Engineer: The target is GlcG protein, with this sequence: MAGKVFRSSVKISRAQARQIVDGAFAMARARDMDPLTAFVMDGGGNMIAAEREDGCAPLRLPVSRGKAFAALGNGASSRTVGERNELRPAFLASVAAAADGQFVPVAGGVLILDLNDEVIGAVGISGASSDEDEQVAIAGIEAAGFKVGTAPD

The starting minibinder is: SRAMKELREKIIELYNGVVKGFALVVEAGDAKQEKLREKANEYFRRLAALVRKLKAKGKVDEEIQEDFEELKEDMEELIEQLEEYAEELAAQ

A model of the two together, with the target as the first chain:
Amino acid sequence: MAGKVFRSSVKISRAQARQIVDGAFAMARARDMDPLTAFVMDGGGNMIAAEREDGCAPLRLPVSRGKAFAALGNGASSRTVGERNELRPAFLASVAAAADGQFVPVAGGVLILDLNDEVIGAVGISGASSDEDEQVAIAGIEAAGFKVGTAPD
Amino acid sequence: SRAMKELREKIIELYNGVVKGFALVVEAGDAKQEKLREKANEYFRRLAALVRKLKAKGKVDEEIQEDFEELKEDMEELIEQLEEYAEELAAQ
């Protein structure tokens, strides 16, 4: 039986997540990048928005989610996670297993910060080079007015 | 081509103007900010569509120029609205 329910708290609205995706895709088109998939998640790792541009290969969806969650779950960009652990491949593999495969520690996953530098979500992008994916993830977050998190001071 | 490259650069300049505008009002969190965000989302989608059309045509023709001028006018208006809103917030 359907009934009244309590509402979940919101730190990144659907409209804000759309702005992140739309901003990332607009920059990607302006830079003539390959087609992308973008995945925006909240602080709990839940999907808020995910979109795949026409022509982007379907594996890019789980990869973009894995980049976002690698960042979210570790408190640093997915590039930073990968670089800090490049000499620990067995550890990275065990983390990937613990995350049920939601762990892609290469560039393209970036944290969304609030004004207090607290993590409120993450963006993952896949489809072009990892460097390009990261650049437009950053652009999308900034287009929505949020602060970007890659590595703490 | 040179014309296509120049147009893409102008588009990126407009994009960056919108980004700077939202940075000025990031703390507001109100209905006015949300209306401006809805405009930005539409304009970003139009931006992507324009560039896809440009790539498909392979040249800057009259249709592309007209679409660009319409988008440019709308994005410049949005930037002005963001700047005006930032001034209103600062005056509080």

Analyst: All structures and binding effects discussed here are computed, not measured.

Engineer: What happens with Arg37Ala, in the binder's second helix?

Analyst: Predicted affinity is higher, so Ala37 is carried forward. Arginine lies against the target's Ala15, Gln16 and Gln19, hydrogen bonding to Gln19 and the Ala144 backbone. Alanine only touches Ala15 and Gln19, but binder Phe22 now reaches Gln19 too, and binder Val26 gains a backbone hydrogen bond to target Gln16 and contact with Phe146. Removing the long side chain may let its neighbours settle closer.

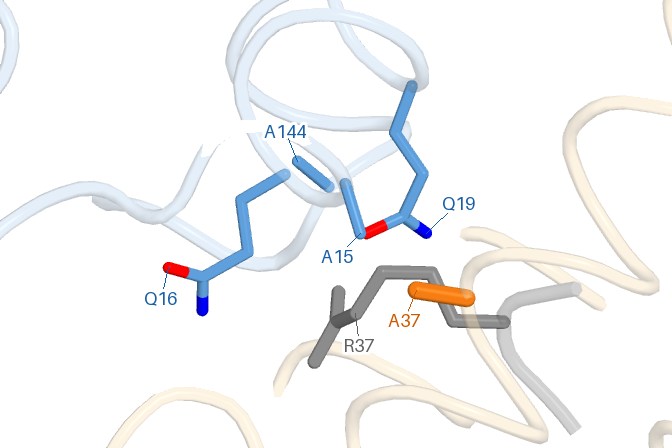
Arg37Ala, with the old side chain gray, the new one orange, and target Ala15, Gln16, Gln19 and Ala144 blue. Dashes in these pictures mark polar contacts in a single prediction; a bond that most other predictions lack is treated as absent in the text.

Engineer: How does Phe22Tyr, in the first helix, compare with that design?

Analyst: It has lower predicted affinity. Phenylalanine rests against target Gln19, whereas tyrosine hydrogen bonds to it and touches Ala144. Binder Arg8 gains a salt bridge to target Asp32, but Arg8 and binder Tyr15 each lose a hydrogen bond to the target's backbone. Accommodating the hydroxyl may shift the whole helix.

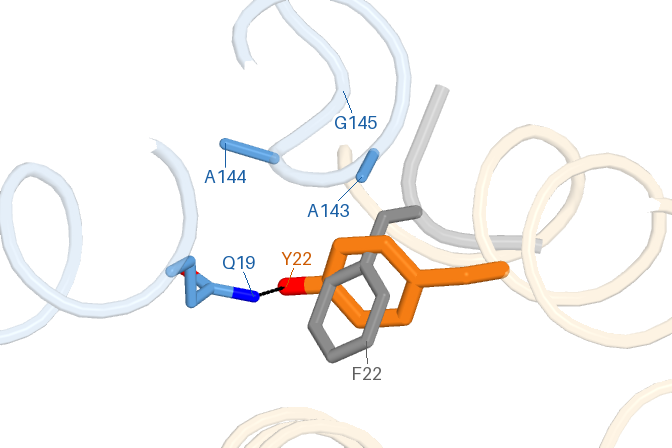
Phe22Tyr beside target Gln19, Ala143, Ala144 and Gly145.

Engineer: And Phe44Val, in the second helix?

Analyst: Predicted affinity is far lower. The phenylalanine ring covers target Asp22, Gly23, Ala26 and Ala143. The variant has no reliable bound structure, but valine is probably too short to fill the space above those mostly small residues.

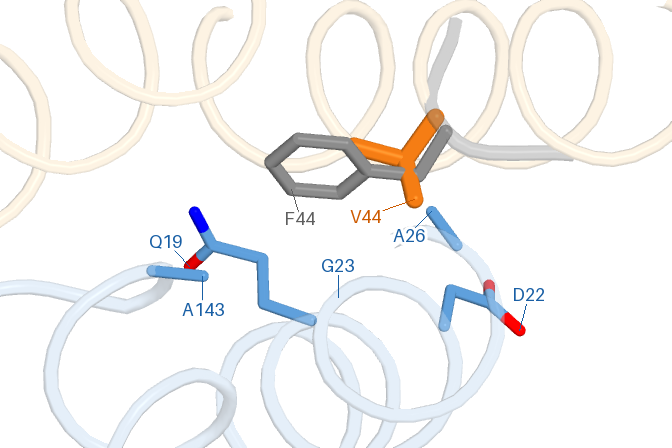
Phe44Val laid onto the earlier design's pose, with target Gln19, Asp22, Gly23, Ala26 and Ala143.

Engineer: What does Phe22Leu do?

Analyst: It gives much lower predicted affinity. Leucine loses the ring's contact with target Gln19 and only grazes Ala143, while binder Val26 lets go of target Gln16 and Phe146. Being hydrophobic seems insufficient here without the right shape.

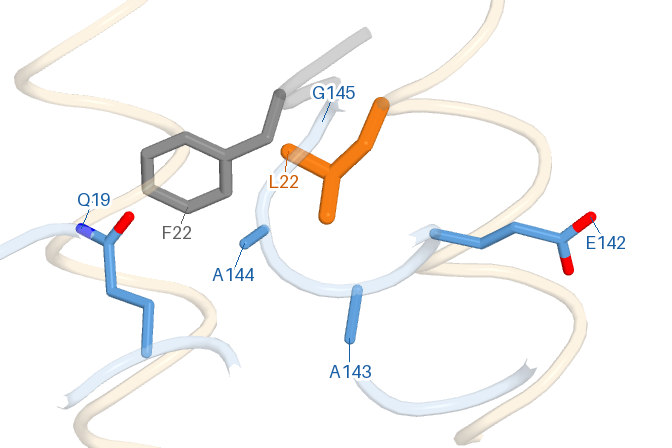
Phe22Leu near target Gln19 and Glu142 through Gly145.

Engineer: What about Tyr15Thr, in the first helix?

Analyst: Affinity is predicted to be far lower. Tyrosine lies across target Gly23, Ala26, Met27 and Ala143, and hydrogen bonds to the backbones of Gly23 and Ala139. The threonine variant cannot be placed with confidence. Its short, branched side chain probably cannot span that patch and is less suited to a helix.

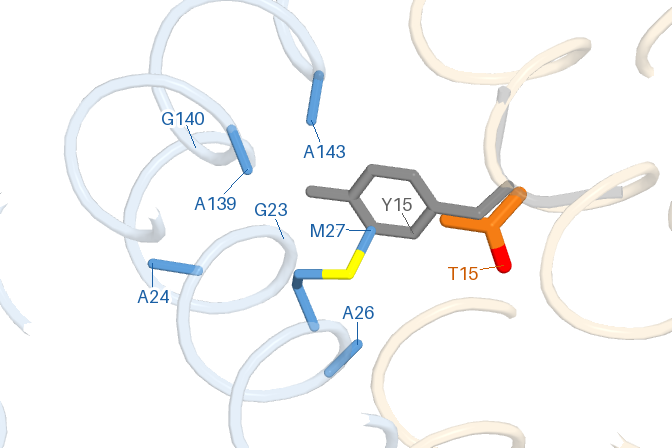
Tyr15Thr laid onto the earlier design's pose, with target Gly23, Ala26, Met27, Ala139 and Ala143.

Engineer: How does Arg45Met fare in the second helix?

Analyst: Its predicted affinity is much lower. Arginine forms a salt bridge with target Asp22, despite sitting near the positive Arg18. No dependable pose emerges for methionine, but it cannot pair charges, which suggests the salt bridge outweighs the nearby repulsion.

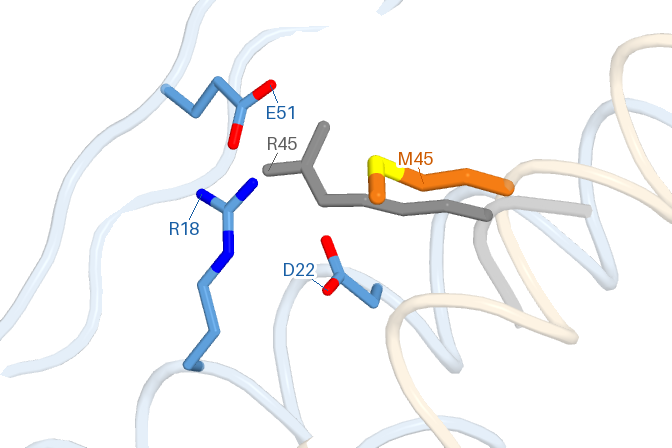
Arg45Met with target Arg18, Asp22 and Glu51.

Engineer: What is the result for Phe22Asn?

Analyst: Far lower predicted affinity. Asparagine trades contact with target Gln19 for a hydrogen bond to the Ala143 backbone. As with leucine, binder Val26 loses target Gln16 and Phe146. Together, these substitutions suggest that a plain aromatic ring fits best and helps position the nearby binder loop.

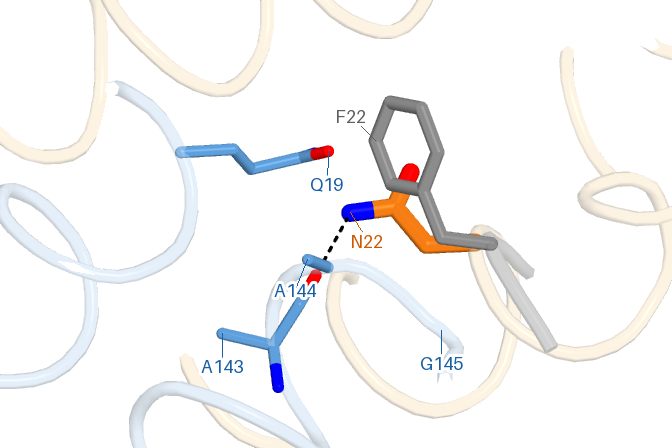
Phe22Asn alongside target Gln19, Ala143, Ala144 and Gly145.

Engineer: And Val51Glu, late in the second helix?

Analyst: Modelled affinity is much lower. Valine touches target Arg29 and Ala30. Glutamate might be expected to pair with that arginine, yet the variant has no convincing bound arrangement, so contacts cannot explain the result. A longer, charged side chain may be hard to accommodate so close to the target helix.

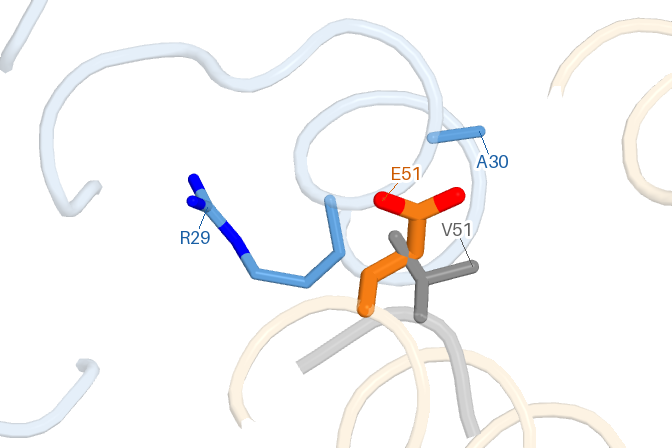
Val51Glu facing target Arg29 and Ala30.

Engineer: What does Tyr15Phe change?

Analyst: Predicted affinity is about the same, and tyrosine stays. Phenylalanine gives up both hydrogen bonds to the target's backbone but lies against Gly23, Met27, Ala139 and Ala143. Binder Val26 also picks up target Leu115. Covering this surface appears to matter more than the hydroxyl does.

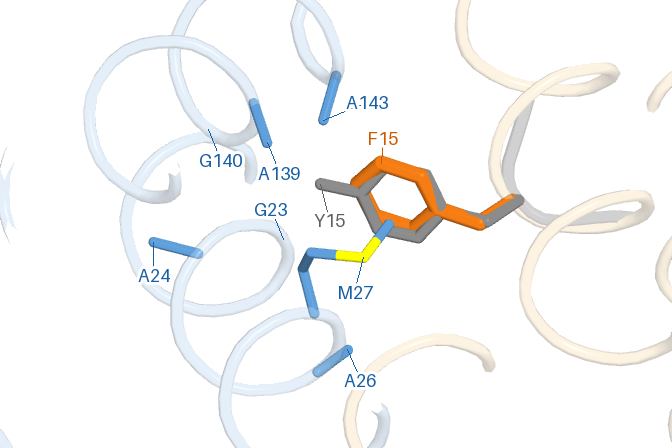
Tyr15Phe among target Gly23, Ala26, Met27, Ala139 and Ala143.

Engineer: And Tyr15Met at the same position?

Analyst: It leaves predicted affinity essentially unchanged, so the best design so far still carries only Arg37Ala. Methionine covers target Gly23, Ala26 and Met27 without tyrosine's hydrogen bonds. Elsewhere, binder Phe22 and Ala40 gain contacts while Val19, Phe44 and Leu47 lose some. A long hydrophobic side chain can apparently stand in for the ring.

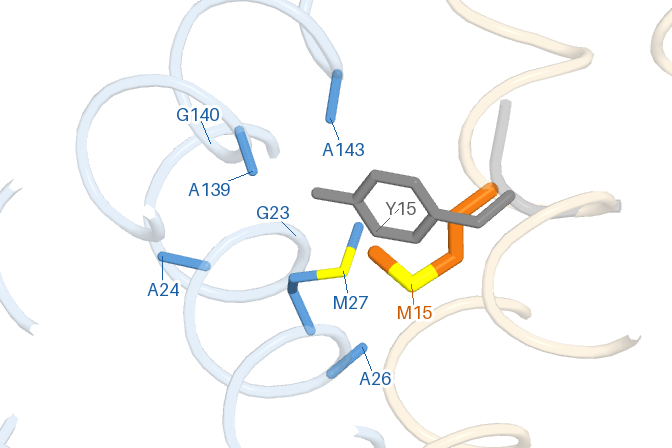
Tyr15Met with target Gly23, Ala26, Met27, Ala139 and Ala143.

Engineer: How about Asn41Gln, in the second helix?

Analyst: Predicted affinity comes out far lower. Asparagine hydrogen bonds to the backbones of target Ala15 and Gln19. Glutamine still touches Gln19 but bonds to Asp22 instead, and binder Val26 loses its bond to target Gln16. The extra methylene probably carries the amide past its backbone partners and disturbs the close fit.

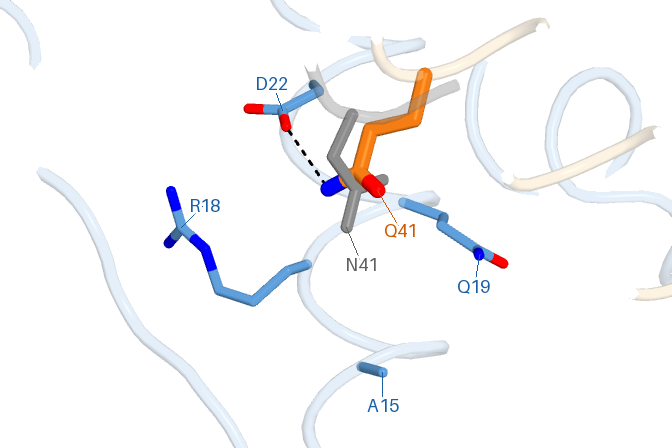
Asn41Gln next to target Ala15, Arg18, Gln19 and Asp22.

Engineer: What happens with Val26Leu, in the loop between those two helices?

Analyst: The prediction is for lower affinity. Leucine keeps valine's contacts with target Gly145 and Phe146 and adds Leu115, but the backbone hydrogen bond to Gln16 disappears. Binder Glu27 also loses its bond to the target's Leu115 backbone. The extra bulk may displace the loop, costing more than the added packing returns.

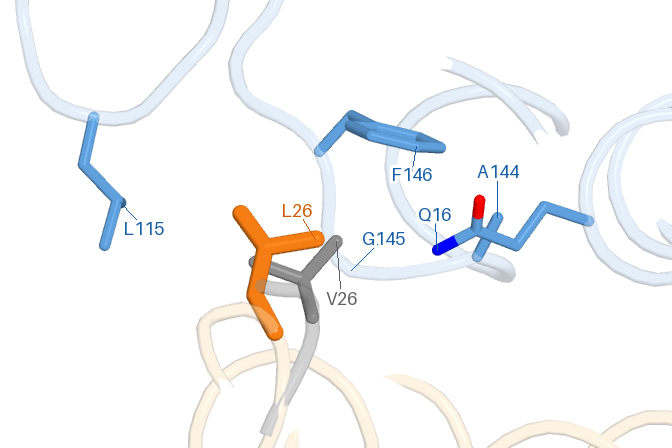
Val26Leu amid target Gln16, Leu115, Gly145 and Phe146.

Engineer: And Ala23Leu, near the end of the first helix?

Analyst: Much lower affinity is predicted. Alanine only brushes target Gly145, and the leucine variant yields no trustworthy pose. A light contact need not mean spare room, and leucine may crowd either the target or the binder's own fold.

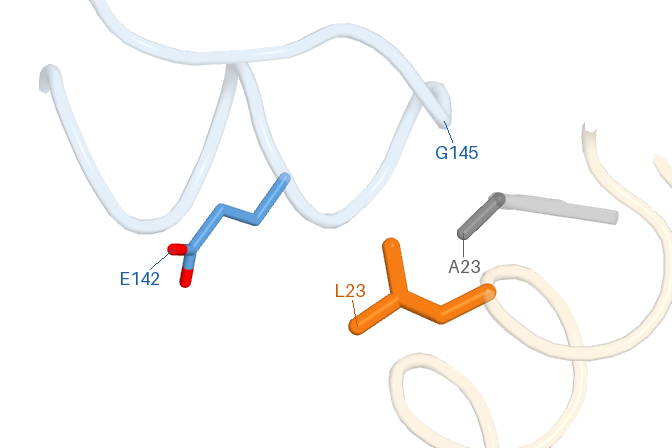
Ala23Leu near target Glu142 and Gly145.

Engineer: What does the trial with Val51Gly show?

Analyst: Predicted affinity is higher, and Gly51 joins Ala37 in the best design so far. Valine's packing against target Arg29 and Ala30 dwindles to a faint contact with Arg29. Binder Arg8 now rests on target Ala30, binder Tyr15 gains packing with target Ala139, and the charge of binder Arg52 is no longer close to target Arg29. Glycine usually destabilizes helices, so the benefit plausibly comes from better seating and less repulsion.

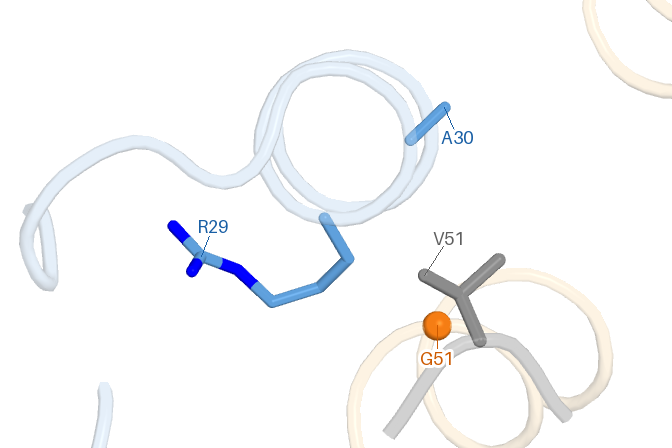
Val51Gly opposite target Arg29 and Ala30.

Engineer: With both edits in place, what does Asn41Ser do?

Analyst: It gives higher predicted affinity and is kept. Serine loses asparagine's hydrogen bond to the target's Ala15 backbone and its packing against Arg18 and Gln19. However, it retains the Gln19 backbone bond and adds one to Asp22. Glutamine also reaches Asp22, so that bond alone is an unlikely explanation. Serine's advantage may be serving both partners while taking little space.

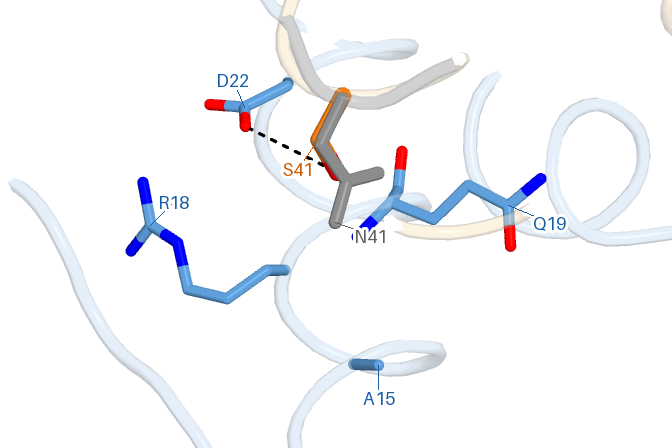
Asn41Ser with target Ala15, Arg18, Gln19 and Asp22.

Engineer: Which design is best overall?

Analyst: Arg37Ala/Asn41Ser/Val51Gly, with far higher predicted affinity than the start and a confidently modelled interface. Its sequence is: SRAMKELREKIIELYNGVVKGFALVVEAGDAKQEKLAEKASEYFRRLAALGRKLKAKGKVDEEIQEDFEELKEDMEELIEQLEEYAEELAAQ

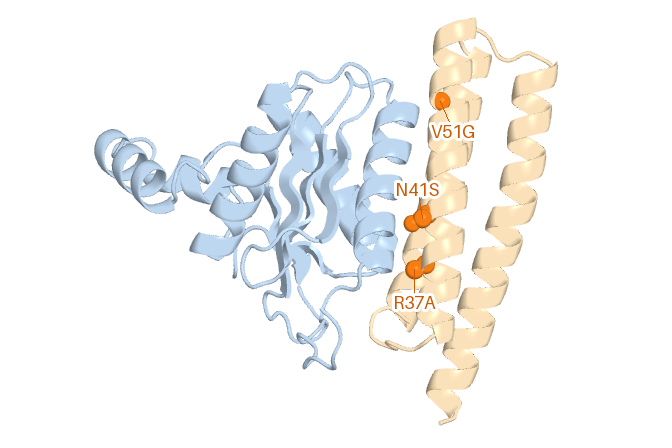
The whole final complex, with the target pale blue, the binder pale orange and the Arg37Ala/Asn41Ser/Val51Gly changes as orange spheres.

Engineer: What does this target want from a binder?

Analyst: The predictions favor large hydrophobic side chains over the target's Gly23, Ala26, Met27 and Ala143. On the binder, that means phenylalanine at 44 and tyrosine, phenylalanine or methionine at 15. They also favor binder Phe22 against target Gln19, binder Val26 beside target Gln16 and Phe146, and binder Arg45 paired with target Asp22.

Around those anchors, small binder residues do best in the predictions: alanine at 23 and 37, serine at 41 and glycine at 51. The changes to avoid are short, branched replacements at 15 or 44, swapping out Phe22, removing the charge at 45, adding bulk at 23, 26 or 41, and placing glutamate at 51. A new hydrogen bond or contact is best judged together with what its neighbours lose.